# Substitutions in a nanobody directed at a Dyadobacter DUF6616 protein

The surface that the nanobody covered on its target, a DUF6616 family protein from Dyadobacter, was mostly helical, with small alanine side chains lying among tyrosines and acidic residues. All structures and binding effects described here were computed, not measured.

Target sequence: MYIFVEMWNPKQAWLDLPKADRTDYIAAVGGAIESLLASGVEIVTWSFNDTTIDNFNGFQYFAIWKFPTQDLVLSFQKMVAEAGWYNYFEQVNASGLIGEPGPVLDHSIAL

Starting nanobody: DVQLQASGGGSVQAGGSLRLSCVASQNNIFDFLAGWYRQVPGSQRERVALIIFQKIIYAGSVEGRFTISRDNAKNSIYLQMNNLKPEDSAVYYCRAIFLDEYWGQGTQVTVSS

Numbering is sequential along each chain and follows no antibody scheme. Each mutant was built from and compared with the best design so far, called the reference, which was initially the starting nanobody.

## 1. F32Y+L99T

For the binder carrying F32Y+L99T, predicted association was strongly disfavored relative to the reference. F32 in CDR1 had rested against target Y25, A28, V29 and A83, while L99 in CDR3 had touched target A81 and E82 and made backbone hydrogen bonds to E82 and N87. Both substitutions added a hydroxyl, but the mutant could not be placed reliably, and their effects could not be separated.

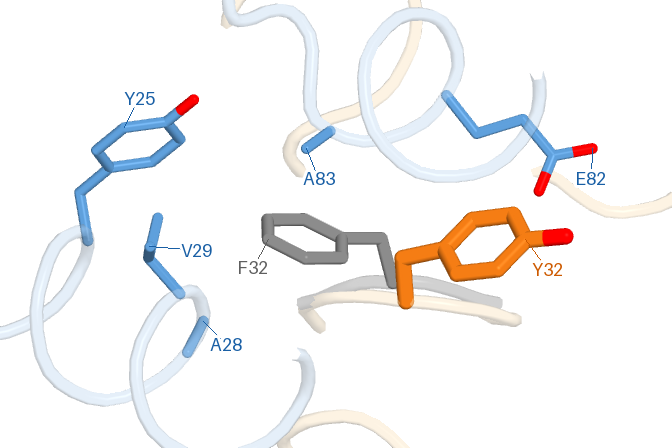
F32Y laid onto the reference pose near target Y25, A28, V29 and A83, with the old side chain gray, the new one orange and target residues blue. The close-ups each come from a single predicted structure, whose polar contacts are dashed; the text goes by what most predictions agree on, which may be fewer bonds.

## 2. F53P

The F53P variant was predicted to be much the stronger binder and became the reference. In CDR2, phenylalanine had touched target G31, A32 and M79. Proline gave up M79 but gained A28, and the neighboring binder residue Q54 now reached G31. The compact ring may have fitted this flat stretch of helix more closely while stiffening the loop.

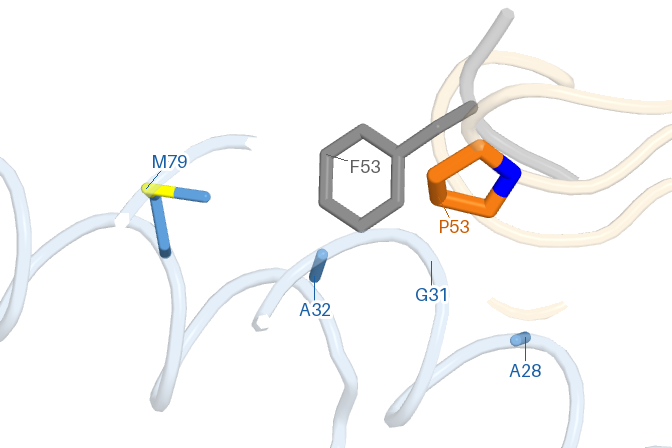
F53P with target A28, G31, A32 and M79.

## 3. I52L+P53V

The binder bearing I52L+P53V was expected to stick far less well than the reference. Leucine kept the contacts of I52 with target A27 and A28, but valine only grazed A28 and A32, and binder Q54 lost G31. This pointed to the removal of proline, although leucine may have contributed.

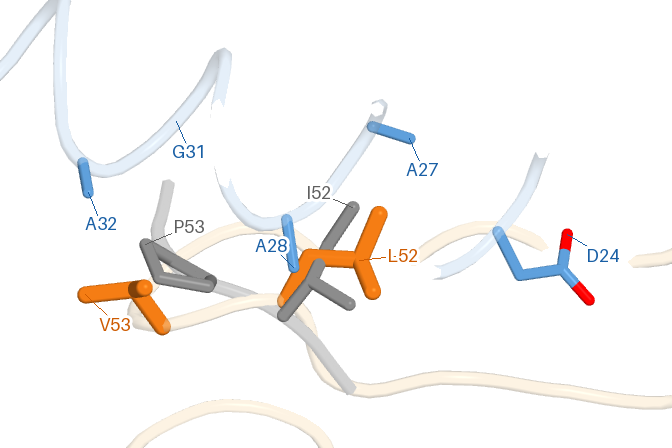
I52L+P53V with target A27, A28, G31 and A32.

## 4. L33I+E101D

Swapped into the reference, L33I+E101D boosted predicted binding, and both substitutions were carried forward. I33 in CDR1 added target Y25 to leucine's contact with A28, whereas the shorter D101 in CDR3 lost the hydrogen bond to target Y88. Binder F32 also lost V29, Y37 its hydrogen bond to D24, and I97 its close contact with Y25. These mostly lost contacts did not explain the gain, and neither substitution was tested alone.

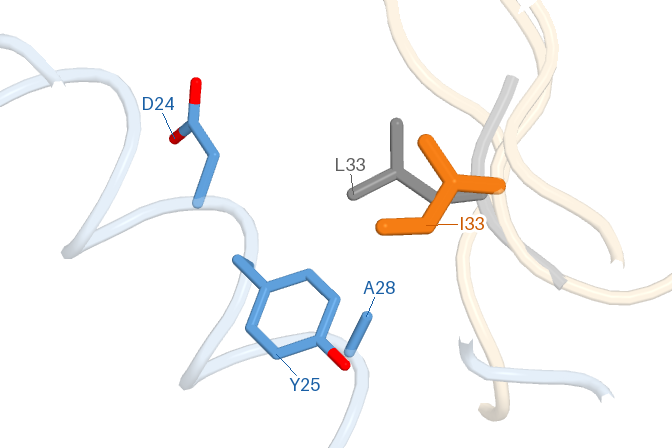
L33I with target D24, Y25 and A28.

## 5. F32M

Predicted affinity fell sharply following F32M. The phenyl ring had lain against target Y25, A28 and A83, and methionine yielded no dependable binding geometry. Because methionine is also nonpolar, the site probably required a flat, rigid ring as well as hydrophobicity.

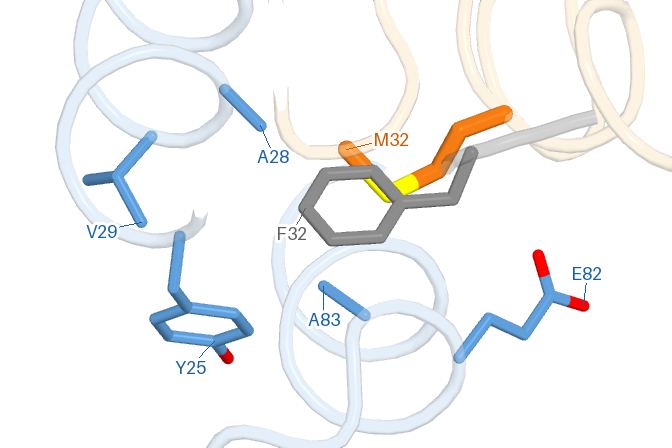
F32M with target Y25, A28, V29 and A83.

## 6. F32Y+D100F

With F32Y+D100F, modelled association was heavily disfavored. The pair altered the ring facing target Y25, A28 and A83 and removed the side chain of CDR3 residue D100, which had hydrogen-bonded to target N87. The complex was too uncertain to show which mattered more.

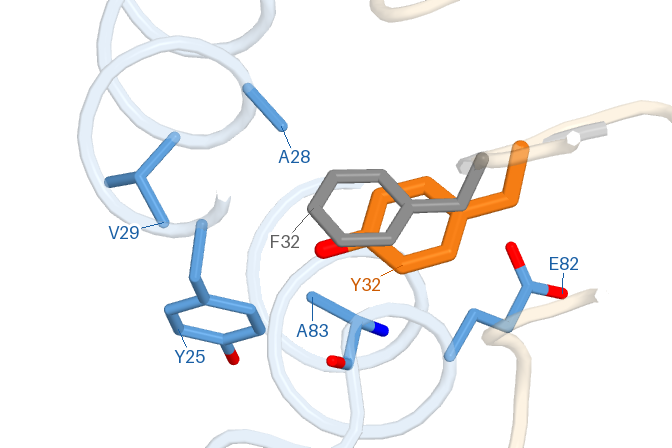
F32Y laid onto the reference pose near target Y25, A28 and A83.

## 7. L99I

The L99I variant was predicted to be neither stronger nor weaker, and was not retained. Isoleucine preserved the contact with target E82 and the hydrogen bonds to E82 and N87. Those bonds came from the binder's backbone, which plausibly made side-chain branching unimportant.

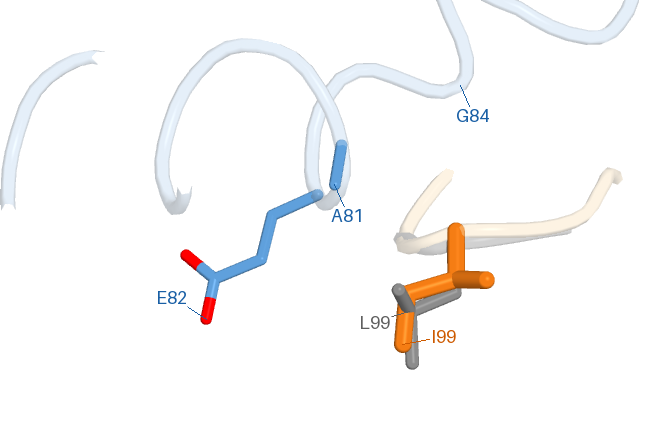
L99I with target A81, E82 and G84.

## 8. L50V

The binder bearing L50V was expected to stick less well than the reference. L50 in CDR2 had leaned on target D24, which the shorter valine scarcely reached. Binder R95 gained a salt bridge to target D21 and I97 regained Y25, but these apparently did not compensate.

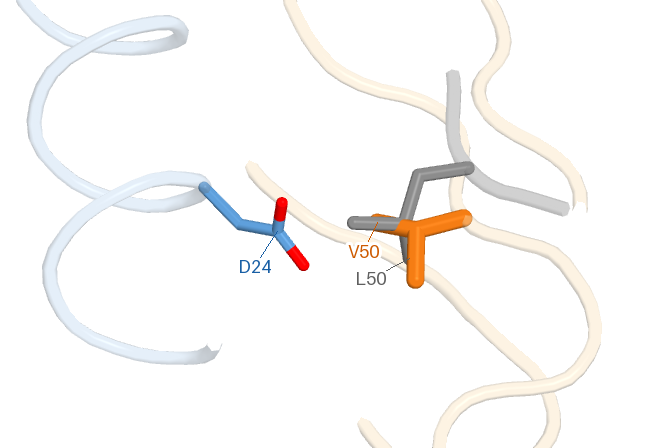
L50V with target D24.

## 9. F32A

Introducing F32A severely impaired predicted binding, leaving no credible placement on the target. A methyl group presumably could not fill the space that the ring had occupied between target Y25, A28 and A83.

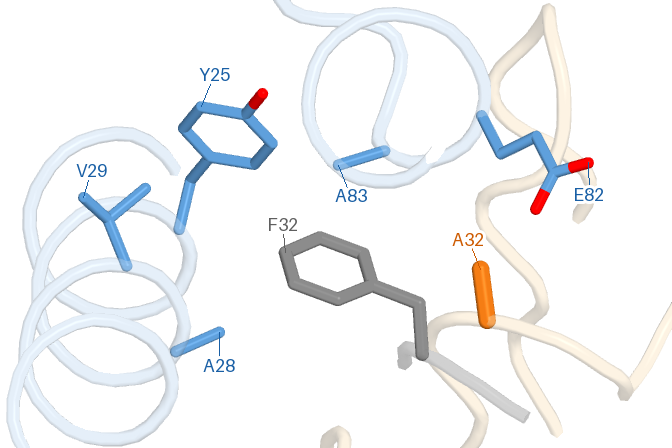
F32A with target Y25, A28, V29 and A83.

## 10. F32Y+F98R

Computed affinity decreased greatly following F32Y+F98R. F98 in CDR3 had lain against target E82, with which arginine could in principle form a salt bridge. No trustworthy complex emerged, however, and the accompanying change to the ring at position 32 obscured arginine's own effect.

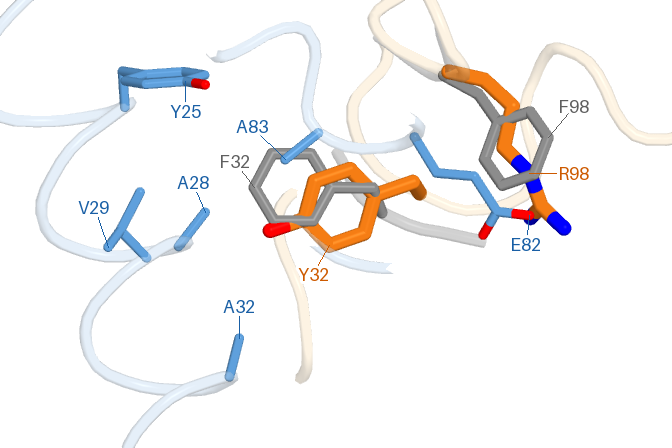
F32Y+F98R with target Y25, A28, E82 and A83.

## 11. F32Y

For the binder carrying F32Y alone, predicted association was strongly disfavored, and its position on the target was unresolved. Tyrosine adds only a hydroxyl, which may have been too bulky or too polar for the site formed by target Y25, A28 and A83. This substitution could therefore have accounted for the losses in mutants 1, 6 and 10.

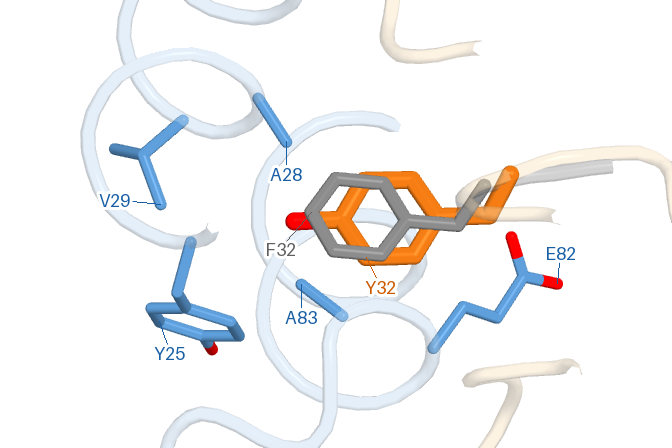
F32Y laid onto the reference pose beside target Y25, A28, V29 and A83.

## 12. I57V

The I57V variant was modelled as about equal to the reference in strength and was not kept. I57 in CDR2 had only brushed target D24 and A27, and valine made no persistent contact, suggesting a peripheral position.

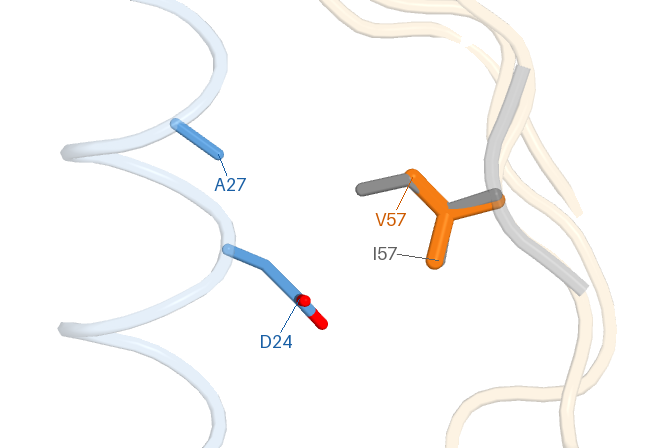
I57V with target D24 and A27.

## 13. I97Q+L99V

The binder bearing I97Q+L99V was predicted to stick about as well as the reference, which remained unchanged. In CDR3, I97 had skimmed target Y25, E82 and A83, whereas glutamine lay against Y25 and Y88 and hydrogen-bonded to Y88. V99 kept both backbone hydrogen bonds but no longer nestled against E82. The gain and loss may have cancelled, or both may have been small.

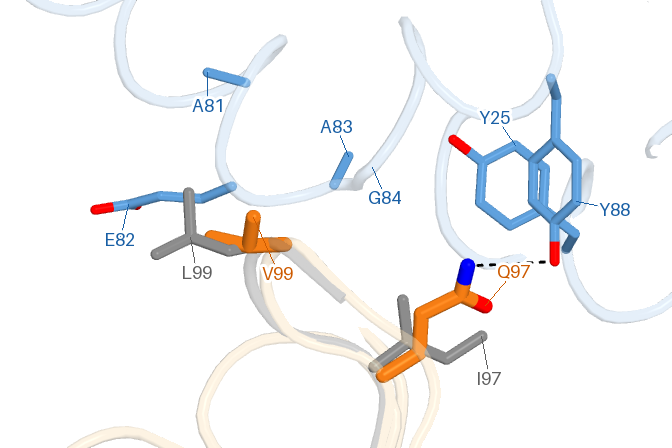
I97Q+L99V with target Y25, E82, A83 and Y88.

## 14. I52V

Placed in the reference, I52V impaired predicted binding. Isoleucine had spanned target A27 and A28, while valine, one carbon smaller, retained only A28. Alanines project little from a helix, so the binder probably had to supply the reach.

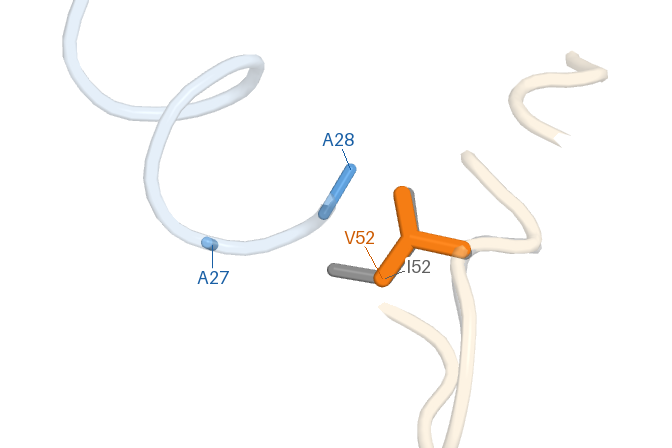
I52V with target A27 and A28.

## 15. F98D+L99F

Expected affinity dropped steeply following F98D+L99F. Aspartate replaced the ring lying against target E82 with a nearby like charge. F99 preserved leucine's interactions and added target A81, so repulsion and loss of the ring at position 98 were the likelier causes, though neither was isolated.

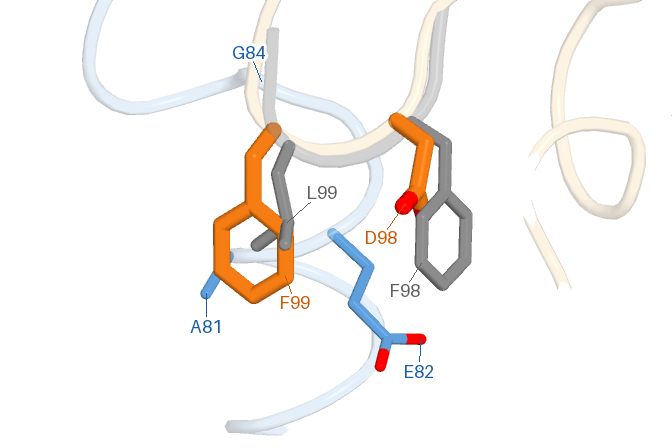
F98D+L99F with target A81, E82 and G84.

## 16. F32S+L99I

With F32S+L99I, predicted association was greatly disfavored, and no reliable complex formed. L99I had been neutral alone, which implicated serine, a small polar residue ill suited to replacing the ring against target Y25, A28 and A83.

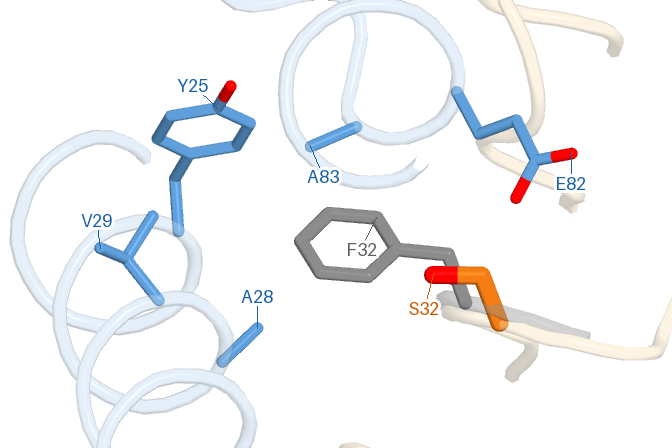
F32S laid onto the reference pose near target Y25, A28 and A83.

## 17. L50F+D100Y

The L50F+D100Y variant was predicted to be much the weaker binder. Aromatic rings replaced both the leucine beside target D24 and the aspartate bonded to target N87. Crowding or a lost hydrogen bond could have been responsible, but the modelled geometry was too uncertain to tell.

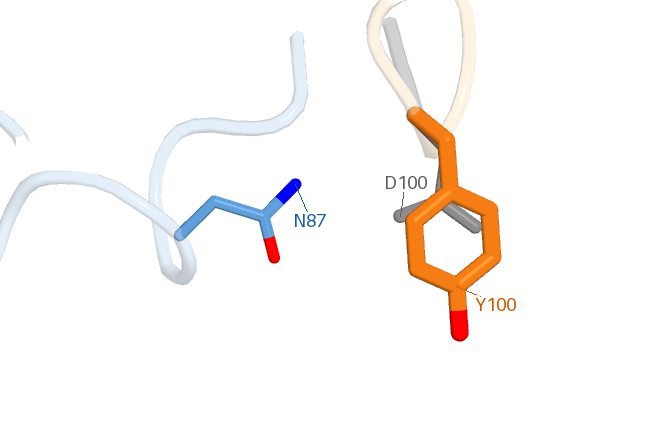
D100Y laid onto the reference pose near target N87.

## 18. L50I

The binder bearing L50I was expected to stick about as well as the reference, and leucine was kept. Unlike valine, isoleucine maintained the contact with target D24, suggesting that size mattered more here than branching.

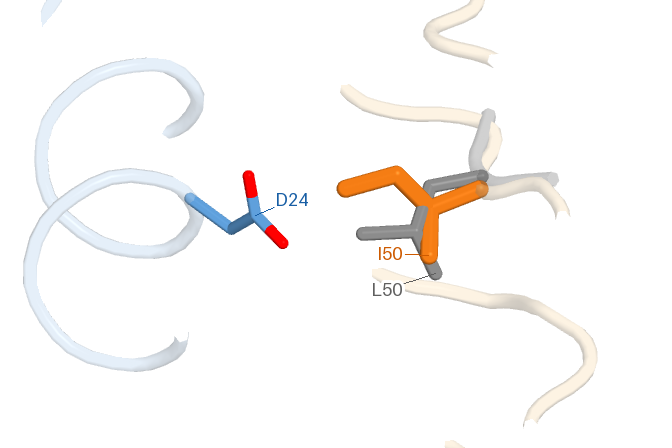
L50I with target D24.

## 19. F98N+D100E

Swapped into the reference, F98N+D100E greatly impaired predicted binding. E100 still hydrogen-bonded to target N87, but N98 made only marginal contact with target E82. Loss of the ring was the more visible defect and, as in mutant 15, a plausible cause, although a cost from the longer glutamate could not be excluded.

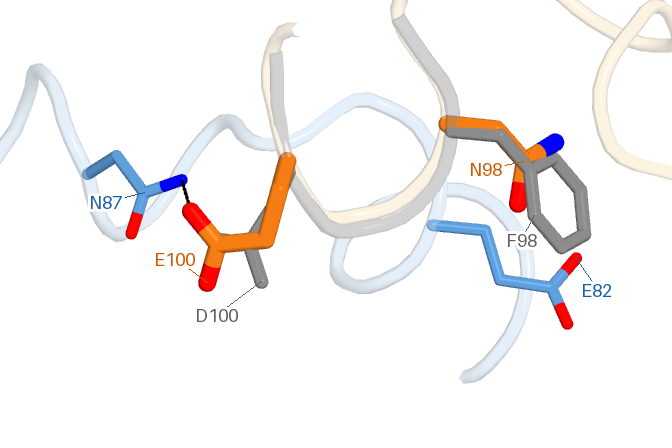
F98N+D100E with target E82 and N87.

## What the target asks of a binder

The best design was mutant 4, which combined L33I+F53P+E101D. It had a confidently modelled interface and was predicted to bind far better than the starting nanobody.

Final nanobody: DVQLQASGGGSVQAGGSLRLSCVASQNNIFDFIAGWYRQVPGSQRERVALIIPQKIIYAGSVEGRFTISRDNAKNSIYLQMNNLKPEDSAVYYCRAIFLDDYWGQGTQVTVSS

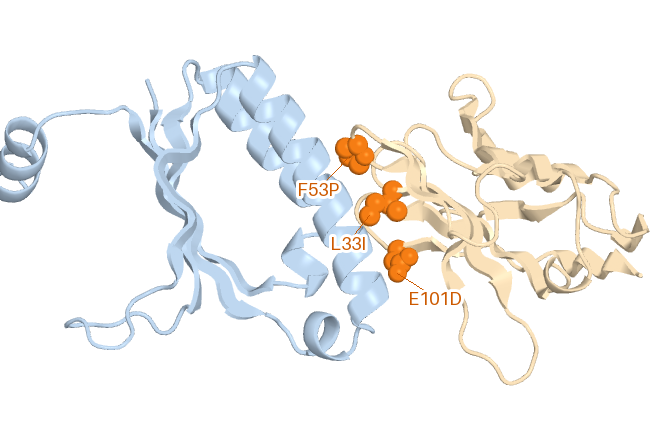
The final complex, with the target pale blue, the binder pale orange and side chains differing from the start as orange spheres.

The predictions favored close nonpolar contact along the target helix from D24 to A32. Binder position 32 called for phenylalanine against Y25, A28 and A83, with I33 alongside. Proline was preferred at 53, over A28, G31 and A32, as were isoleucine at 52 and leucine or isoleucine at 50. Polar contacts flanked this core in the final model, where binder R47 formed a salt bridge with target D24 and Q54 hydrogen-bonded to S35.

At target E82 and N87, the predictions favored keeping binder F98, the backbone hydrogen bonds of residue 99 and a hydrogen-bonding side chain at 100, although 98 and 100 were only changed in pairs with other substitutions. Positions 57, 97 and 99 tolerated some variation. The changes to avoid, on the computed evidence, were any of the tested replacements of F32, shortening 50 or 52 to valine and, less certainly, removing P53 or putting a small polar or acidic residue at 98.